The target was a PilZ domain-containing protein from Pseudomonas.

Target sequence: MIVTMPDGVSRSYTGVDFYYCLGKVRQEFPDVRFLCKGAKINVHPSRMSSQMANGIVAYELRWGEPADEGDIVNIFDYEDKDLVTDIQEQSDYYQGWLQSLSNS

Starting binder sequence: QRVVSARVELRWVPPPDPSGPGIKVLRIILRLEDERGETREYVEDSPVAPKNARQIRRIVRIALKELELAMPDPELFRQAKEEIEEELERVLQ

Folding the sequences together gives this model.
Amino acid sequence: MIVTMPDGVSRSYTGVDFYYCLGKVRQEFPDVRFLCKGAKINVHPSRMSSQMANGIVAYELRWGEPADEGDIVNIFDYEDKDLVTDIQEQSDYYQGWLQSLSNS
Amino acid sequence: QRVVSARVELRWVPPPDPSGPGIKVLRIILRLEDERGETREYVEDSPVAPKNARQIRRIVRIALKELELAMPDPELFRQAKEEIEEELERVLQ
């Protein structure tokens, strides 16, 4: 994944998928707001999406609720709320969400 | 690419607690072959065990929507959808 910053400098990022690469970019530029769904704390791709679609197709999760068709988003879609810099926060949210479903 | 096979199955997976019973998740398995004849297998398990046929149909419906958006080739998606729907009906018999 190639990212060009506002100063014109481009960097190349590699990883398991584009969702993960977006996480790397955000950690390298913590003062930059990346206004996309892929930066939201509650957005996470499925395993199949990560492998088949580079994680571009993802779910905007609702705590305690199973995923639904209306939760499907593109990680590059515009978003300006609930953005996090550290992808580990997104991973932690996802794991907690899985546990919130098994308590039902 | 072409669809080699699709399967939908209820599968016992190990519990998080070794002393507990396994849980029965819905597994969707898709095998694709590229133009060089090499196959890749994509597997997704439901996050929770479905309790009834309605929940099984729901899981498959959502997975098909995800696949429709994930697959750039509409013909590949059509082939996958057809096979997954046949497997769904077999599971629900």

Every structure and outcome described here was computed, and none was measured.

## Candidate 1: position 44

The first replacement was E to D at position 44, in the binder's third strand. E44 hydrogen-bonded to the backbone of target R47 and M48 and lay against M48. The incumbent, at this point the starting design, was predicted to remain the better binder. D44 still touched M48 but lost the hydrogen bonds, and new contacts elsewhere with target M48 and M52 did not compensate. Aspartate is one carbon shorter and probably fell short of the backbone in this pose.

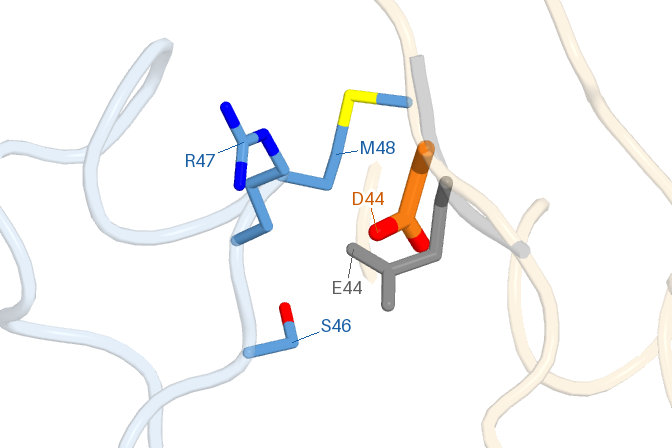
E to D at position 44 beside target S46, R47 and M48, with the old side chain gray, the new one orange and target residues blue. These views use one predicted model apiece and draw its polar contacts as dashes; the text follows the consensus of the predictions, so the two can differ.

## Candidate 2: position 28

I to M at position 28 altered a second-strand residue that only grazed target M48. Predicted affinity stayed about the same, and the incumbent stood. M28 was equally peripheral, while binder L67 lost touch with M48. Exchanging one hydrophobic side chain for another apparently mattered little at this margin.

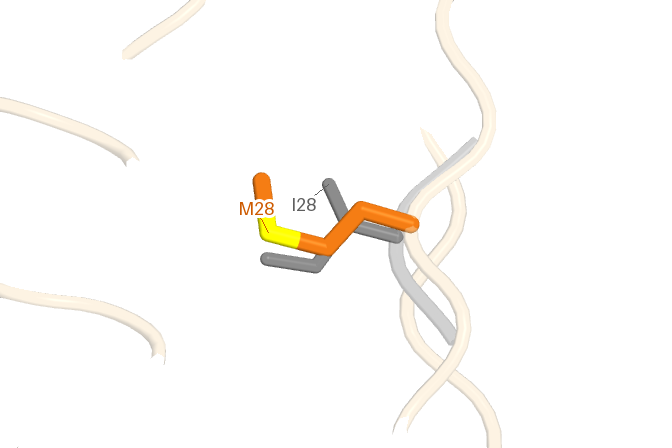
I to M at position 28, with no target residue near enough to draw.

## Candidate 3: position 42

Y to L at position 42 replaced a third-strand ring that rested on target M48, Q51 and M52. In this variant, the modelled interaction was weakened. L42 reached the same residues and binder L32 picked up M52, but binder L67 lost it. Methionine packs well against aromatic faces, and leucine probably covered this patch less fully.

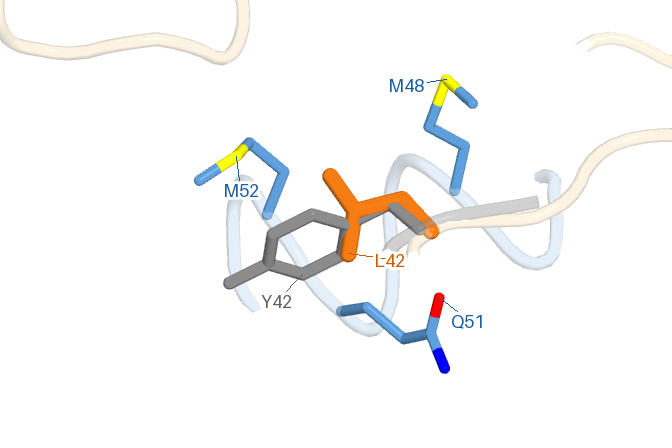
Y to L at position 42, with target M48, Q51 and M52.

## Candidate 4: positions 28, 48 and 66

This candidate combined I to V at position 28, V to L at position 48 and E to T at position 66. I28 skimmed target M48, and the binder's loop residue V48 touched target L101. E66, in the first helix, hydrogen-bonded to target S46, Y59 and the backbone of S49. Together the replacements strongly disfavored predicted binding. No reliable complex emerged. Threonine's short reach may have broken the polar network, but no replacement was tested alone.

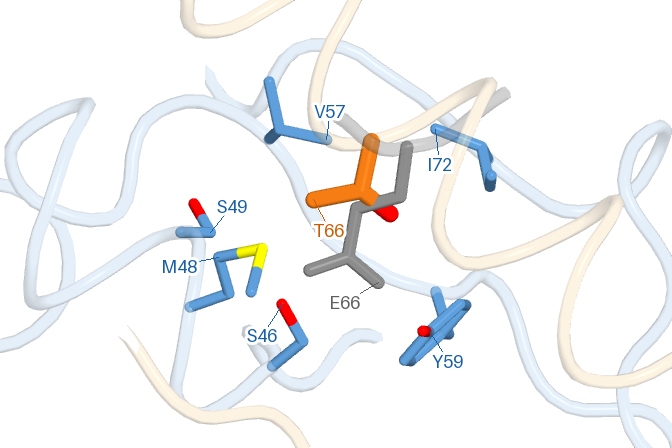
E to T at position 66, with target S46, M48, S49, V57, Y59 and I72.

## Candidate 5: positions 42, 47 and 65

Next came Y to M at position 42, P to L at position 47 and K to Y at position 65. Y42 covered the target's methionine patch, binder P47 met target W97 and L101, and K65 lay along target E69 and I72. The predicted verdict was much weaker binding than the incumbent's. The binder could not be placed with confidence. Three separate contact areas had changed at once, so their shares in the loss were unclear.

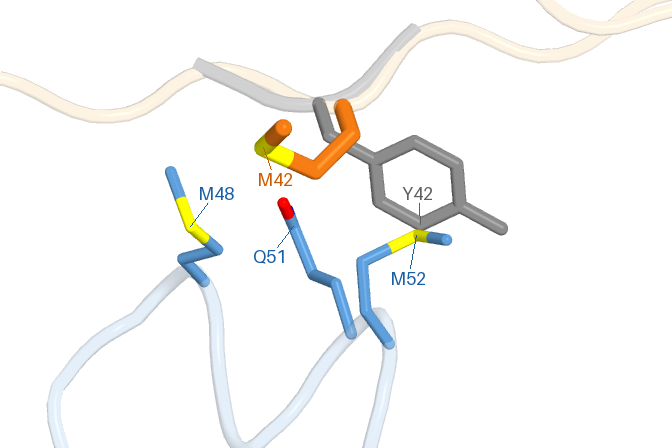
Y to M at position 42, with target M48, Q51 and M52.

## Candidate 6: position 65

K to H at position 65 changed the first-helix lysine that leaned on target E69 and I72. With histidine introduced, predicted affinity fell. H65 kept both neighbors, so the contacts alone did not explain the drop. Lysine's flexible chain and positive charge may suit a spot beside a glutamate better than a rigid, mostly neutral ring.

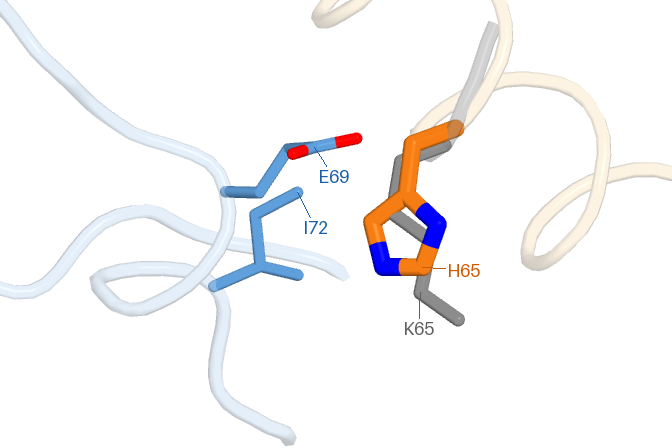
K to H at position 65, with target E69 and I72.

## Candidate 7: position 70

A to M at position 70 lengthened a first-helix residue that scarcely reached target M52, A53 and V57. The candidate was predicted to outperform the incumbent, and it took its place. M70 nestled against all of those residues and also M48 and S49, although binder E66 lost its hydrogen bond to the S49 backbone. The flexible, nonpolar side chain probably filled a largely hydrophobic hollow that alanine had left empty.

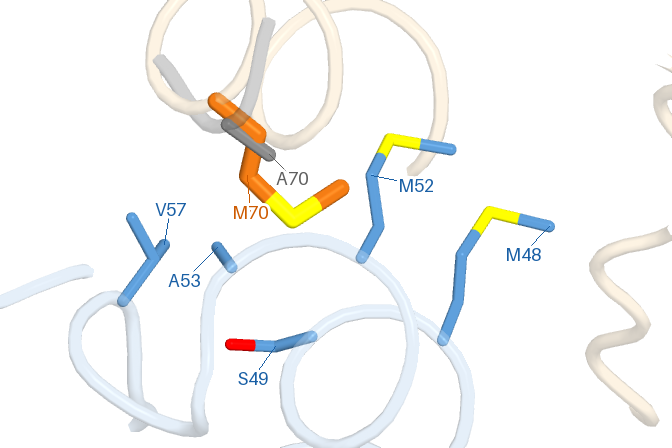
A to M at position 70, with target M48, S49, M52, A53 and V57.

## Candidate 8: positions 66, 67 and 70

The first helix received E to R at position 66, L to W at position 67 and M to L at position 70. E66 hydrogen-bonded to target S46 and touched Y59, L67 contacted target M48 and M52, and M70 occupied the adjacent hollow. Predicted affinity dropped sharply. No trustworthy pose was found. Charge reversal, added bulk and branching could each have disturbed this close-fitting face.

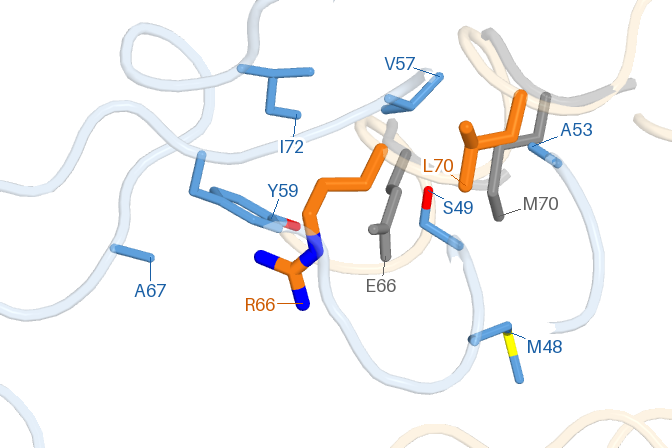
M to L at position 70 and E to R at position 66, overlaid on the incumbent's pose, with target M48, S49, A53, V57, Y59, A67 and I72.

## Candidate 9: position 42

Y to M at position 42 now appeared alone, removing the ring that lay over target M48, Q51 and M52. The modelled interaction was greatly weakened. M42 retained Q51 and M52 but lost M48. Like the leucine result, this suggested that the patch needed a broad, flat surface as well as hydrophobicity. The same replacement may have contributed to the outcome of candidate 5.

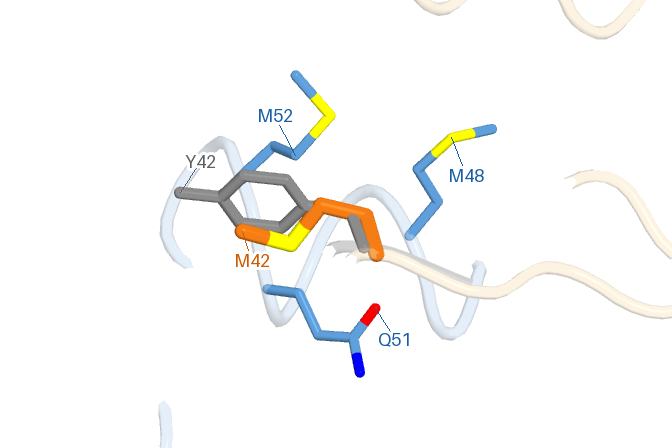
Y to M at position 42, with target M48, Q51 and M52.

## Candidate 10: positions 58, 62 and 66

This candidate joined R to E at position 58, I to T at position 62 and E to I at position 66, all in the first helix. R58 formed a salt bridge with target D68 and a hydrogen bond to the A67 backbone. I62 touched target Y59 and D68, and E66 engaged S46 and Y59. The combination heavily disfavored computed binding. Its placement on the target was uncertain. Possible causes included repulsion from D68, poorer packing against Y59 and the loss of a hydrogen-bond acceptor.

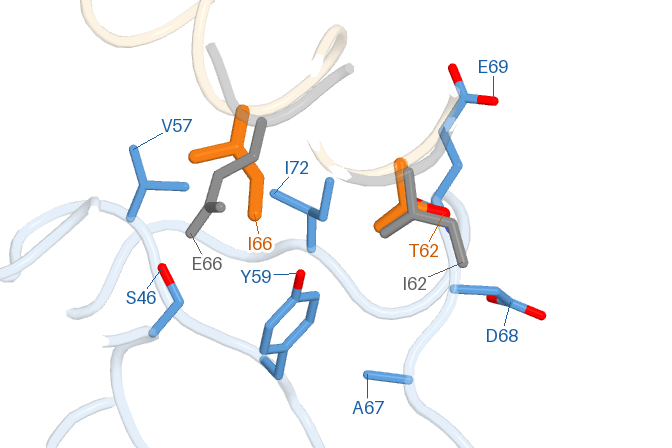
I to T at position 62 and E to I at position 66, with target S46, V57, Y59, A67, D68, E69 and I72.

## Candidate 11: position 20

G to N at position 20 altered a loop residue with no lasting target contact. Binding was predicted to be essentially unchanged, and the incumbent was retained. N20 also stayed clear of the target, which probably explained the tolerance. A new hydrogen bond from binder E44 to target S46 brought no evident benefit.

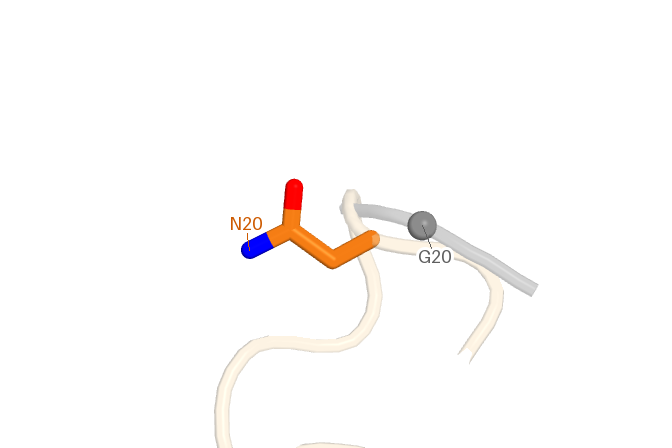
G to N at position 20, with no target residue near enough to draw.

## Candidate 12: position 65

K to P at position 65 replaced the helical lysine beside target E69 and I72. With proline introduced, predicted affinity fell steeply. P65 lost I72, and the salt bridges from binder R58 to target D68 and from binder R61 to target E69 disappeared, despite some new packing elsewhere. Proline lacks the backbone NH that a helix needs, so it probably distorted the segment carrying those arginines.

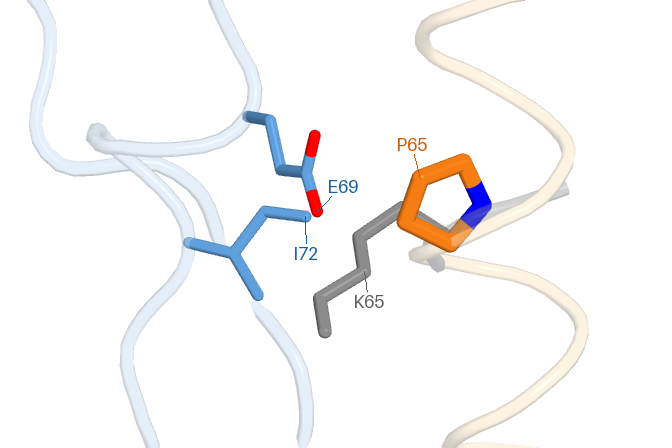
K to P at position 65, with target E69 and I72.

## Candidate 13: positions 44, 49 and 62

The replacements were E to D at position 44, A to I at position 49 and I to V at position 62. E44 bonded to the backbone of target R47 and M48, the binder's loop residue A49 had no stable contact, and I62 met target Y59 and D68. The candidate was predicted to bind better than the incumbent and succeeded it, carrying all three replacements forward.

I49 reached target L101 and S102, while binder V48 released L101 and binder P47 moved from W97 to L98. V62 kept its predecessor's partners, and binder R61 took over the D68 salt bridge from R58. Unlike in candidate 1, D44 held the backbone hydrogen bonds, so its reach apparently depended on the surrounding design. The new hydrophobic contact at position 49 was a plausible source of the gain, but it was never isolated.

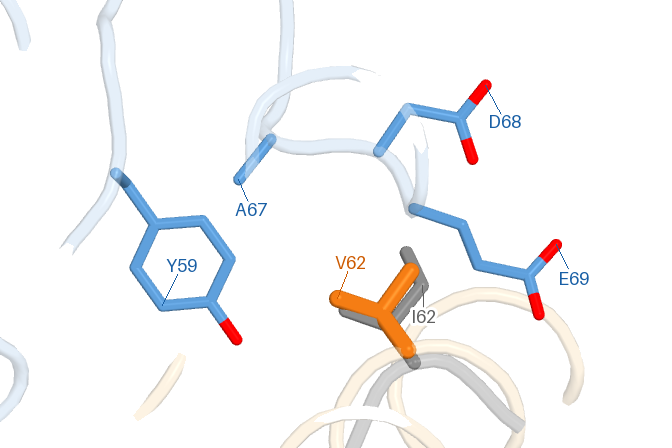
I to V at position 62, with target Y59, A67, D68 and E69.

## Candidate 14: positions 30, 44 and 61

L to Y at position 30 accompanied D to I at position 44 and R to E at position 61. L30, in the second strand, brushed target M52. D44 bonded to the backbone of target R47 and M48, and R61 paired with target D68 and E69. Predicted affinity went far down. The model gave no dependable arrangement. An isoleucine side chain cannot hydrogen-bond, a glutamate would face like charges and a tyrosine might crowd M52, so any of them could have contributed.

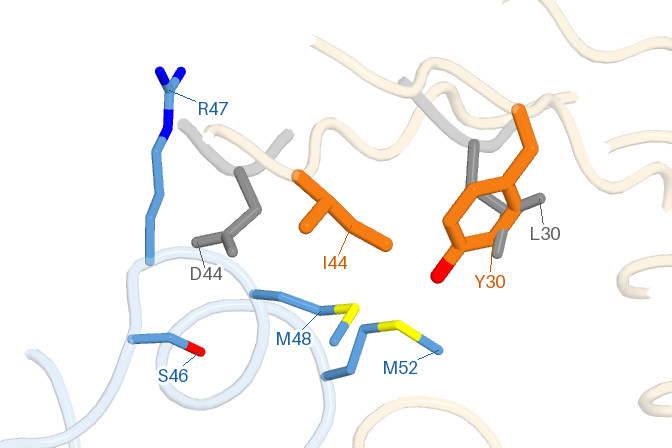
D to I at position 44 and L to Y at position 30, with target S46, R47, M48 and M52.

## Candidate 15: positions 16, 30 and 42

This candidate carried P to H at position 16, L to I at position 30 and Y to F at position 42. The loop residue P16 touched target Q95, L30 grazed target M52, and Y42 covered M48, Q51 and M52. The modelled interaction was roughly preserved, and the incumbent stayed. H16 hardly met Q95, while binder I30 and I28 gained M48 and binder L67 lost it. F42 kept all of tyrosine's partners, suggesting that the ring mattered more than the hydroxyl, though the other replacements could have masked a cost.

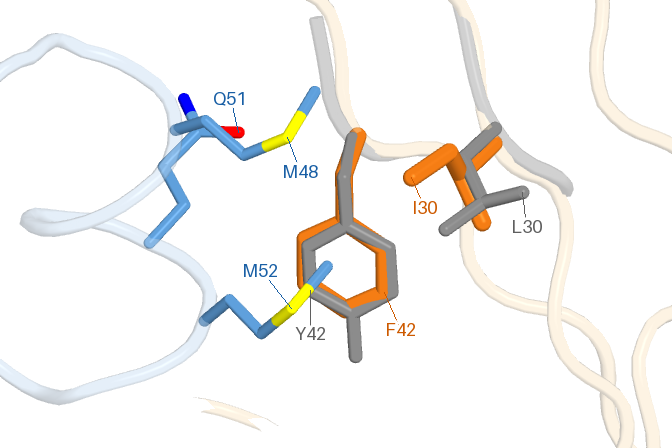
Y to F at position 42 and L to I at position 30, with target M48, Q51 and M52.

## Candidate 16: position 19

S to R at position 19 changed a loop residue that made no consistent target contact. The replacement disfavored predicted binding. R19 made none either, but binder R58 left target P66 and A67, taking the D68 salt bridge from binder R61 and approaching the like-charged target R62. That rearrangement may have been costly, although its link to position 19 was unclear.

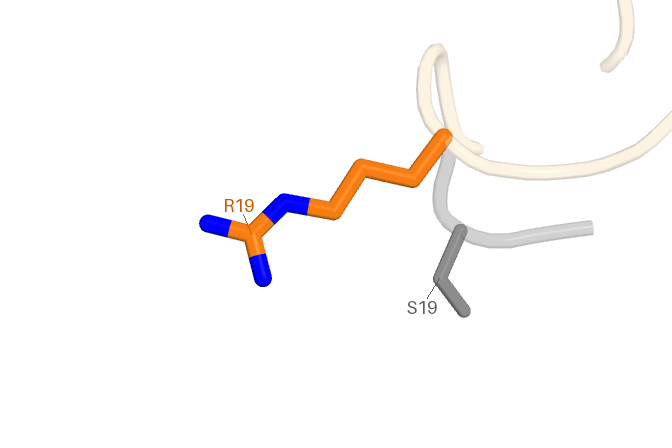
S to R at position 19, with no target residue near enough to draw.

## Candidate 17: position 91

V to F at position 91 enlarged a second-helix residue that did not regularly touch the target. The prediction was weaker binding than the incumbent's. F91 remained out of contact, yet binder D44 lost its hydrogen bonds to the target backbone, despite new links from binder V43 to target M48 and binder D45 to target R47. The larger side chain may have shifted the binder's own packing.

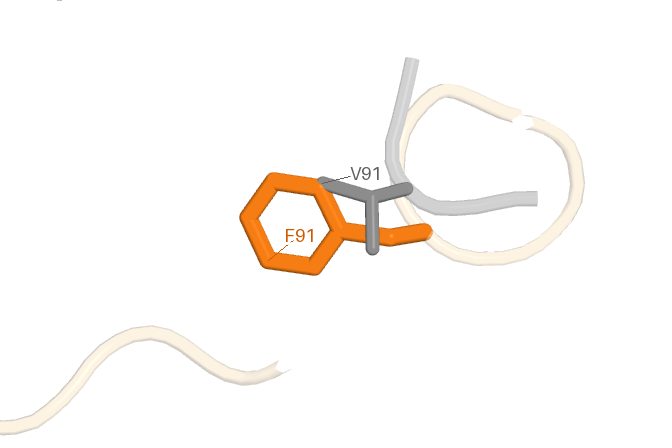
V to F at position 91, with no target residue near enough to draw.

## What the predictions favored

The best design was candidate 13, with a confidently modelled interface and better predicted binding than the start. It carried A to M at position 70, E to D at position 44, A to I at position 49 and I to V at position 62.

Final binder sequence: QRVVSARVELRWVPPPDPSGPGIKVLRIILRLEDERGETREYVDDSPVIPKNARQIRRIVRVALKELELMMPDPELFRQAKEEIEEELERVLQ

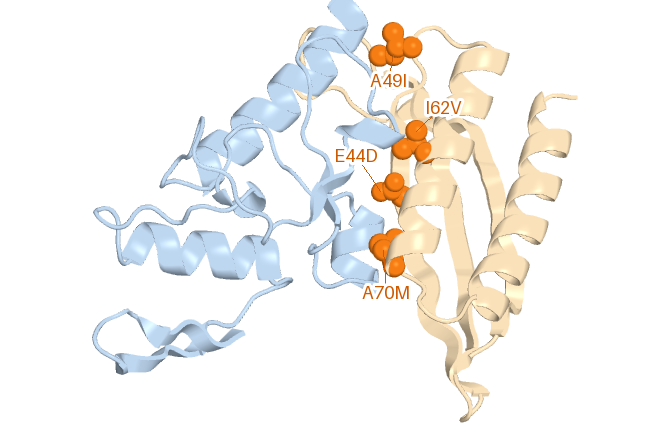
The whole final complex, with the target pale blue, the binder pale orange and side chains that differ from the start as orange spheres.

The predictions favored hydrophobic cover around target M48 and M52: an aromatic ring at binder position 42, leucine at 67 and, the clearest single gain, methionine at 70 reaching toward target A53 and V57. Around this center, they favored acidic side chains at binder positions 44 and 66, hydrogen-bonding to the target's R47–M48 backbone and to S46 and Y59, respectively. Binder R58, R61 and K65 suited the acidic stretch at target D68 and E69. The best design also placed branched hydrophobic residues at position 62, against target Y59, and at 49, against target L101, though neither was tested alone.

The predictions disfavored leucine or methionine at position 42, histidine or proline at 65, and the large side chains tried away from the interface at 19 and 91. Less specifically, they disfavored every combination that removed the acid at 44 or 66 or reversed the charge at 58 or 61.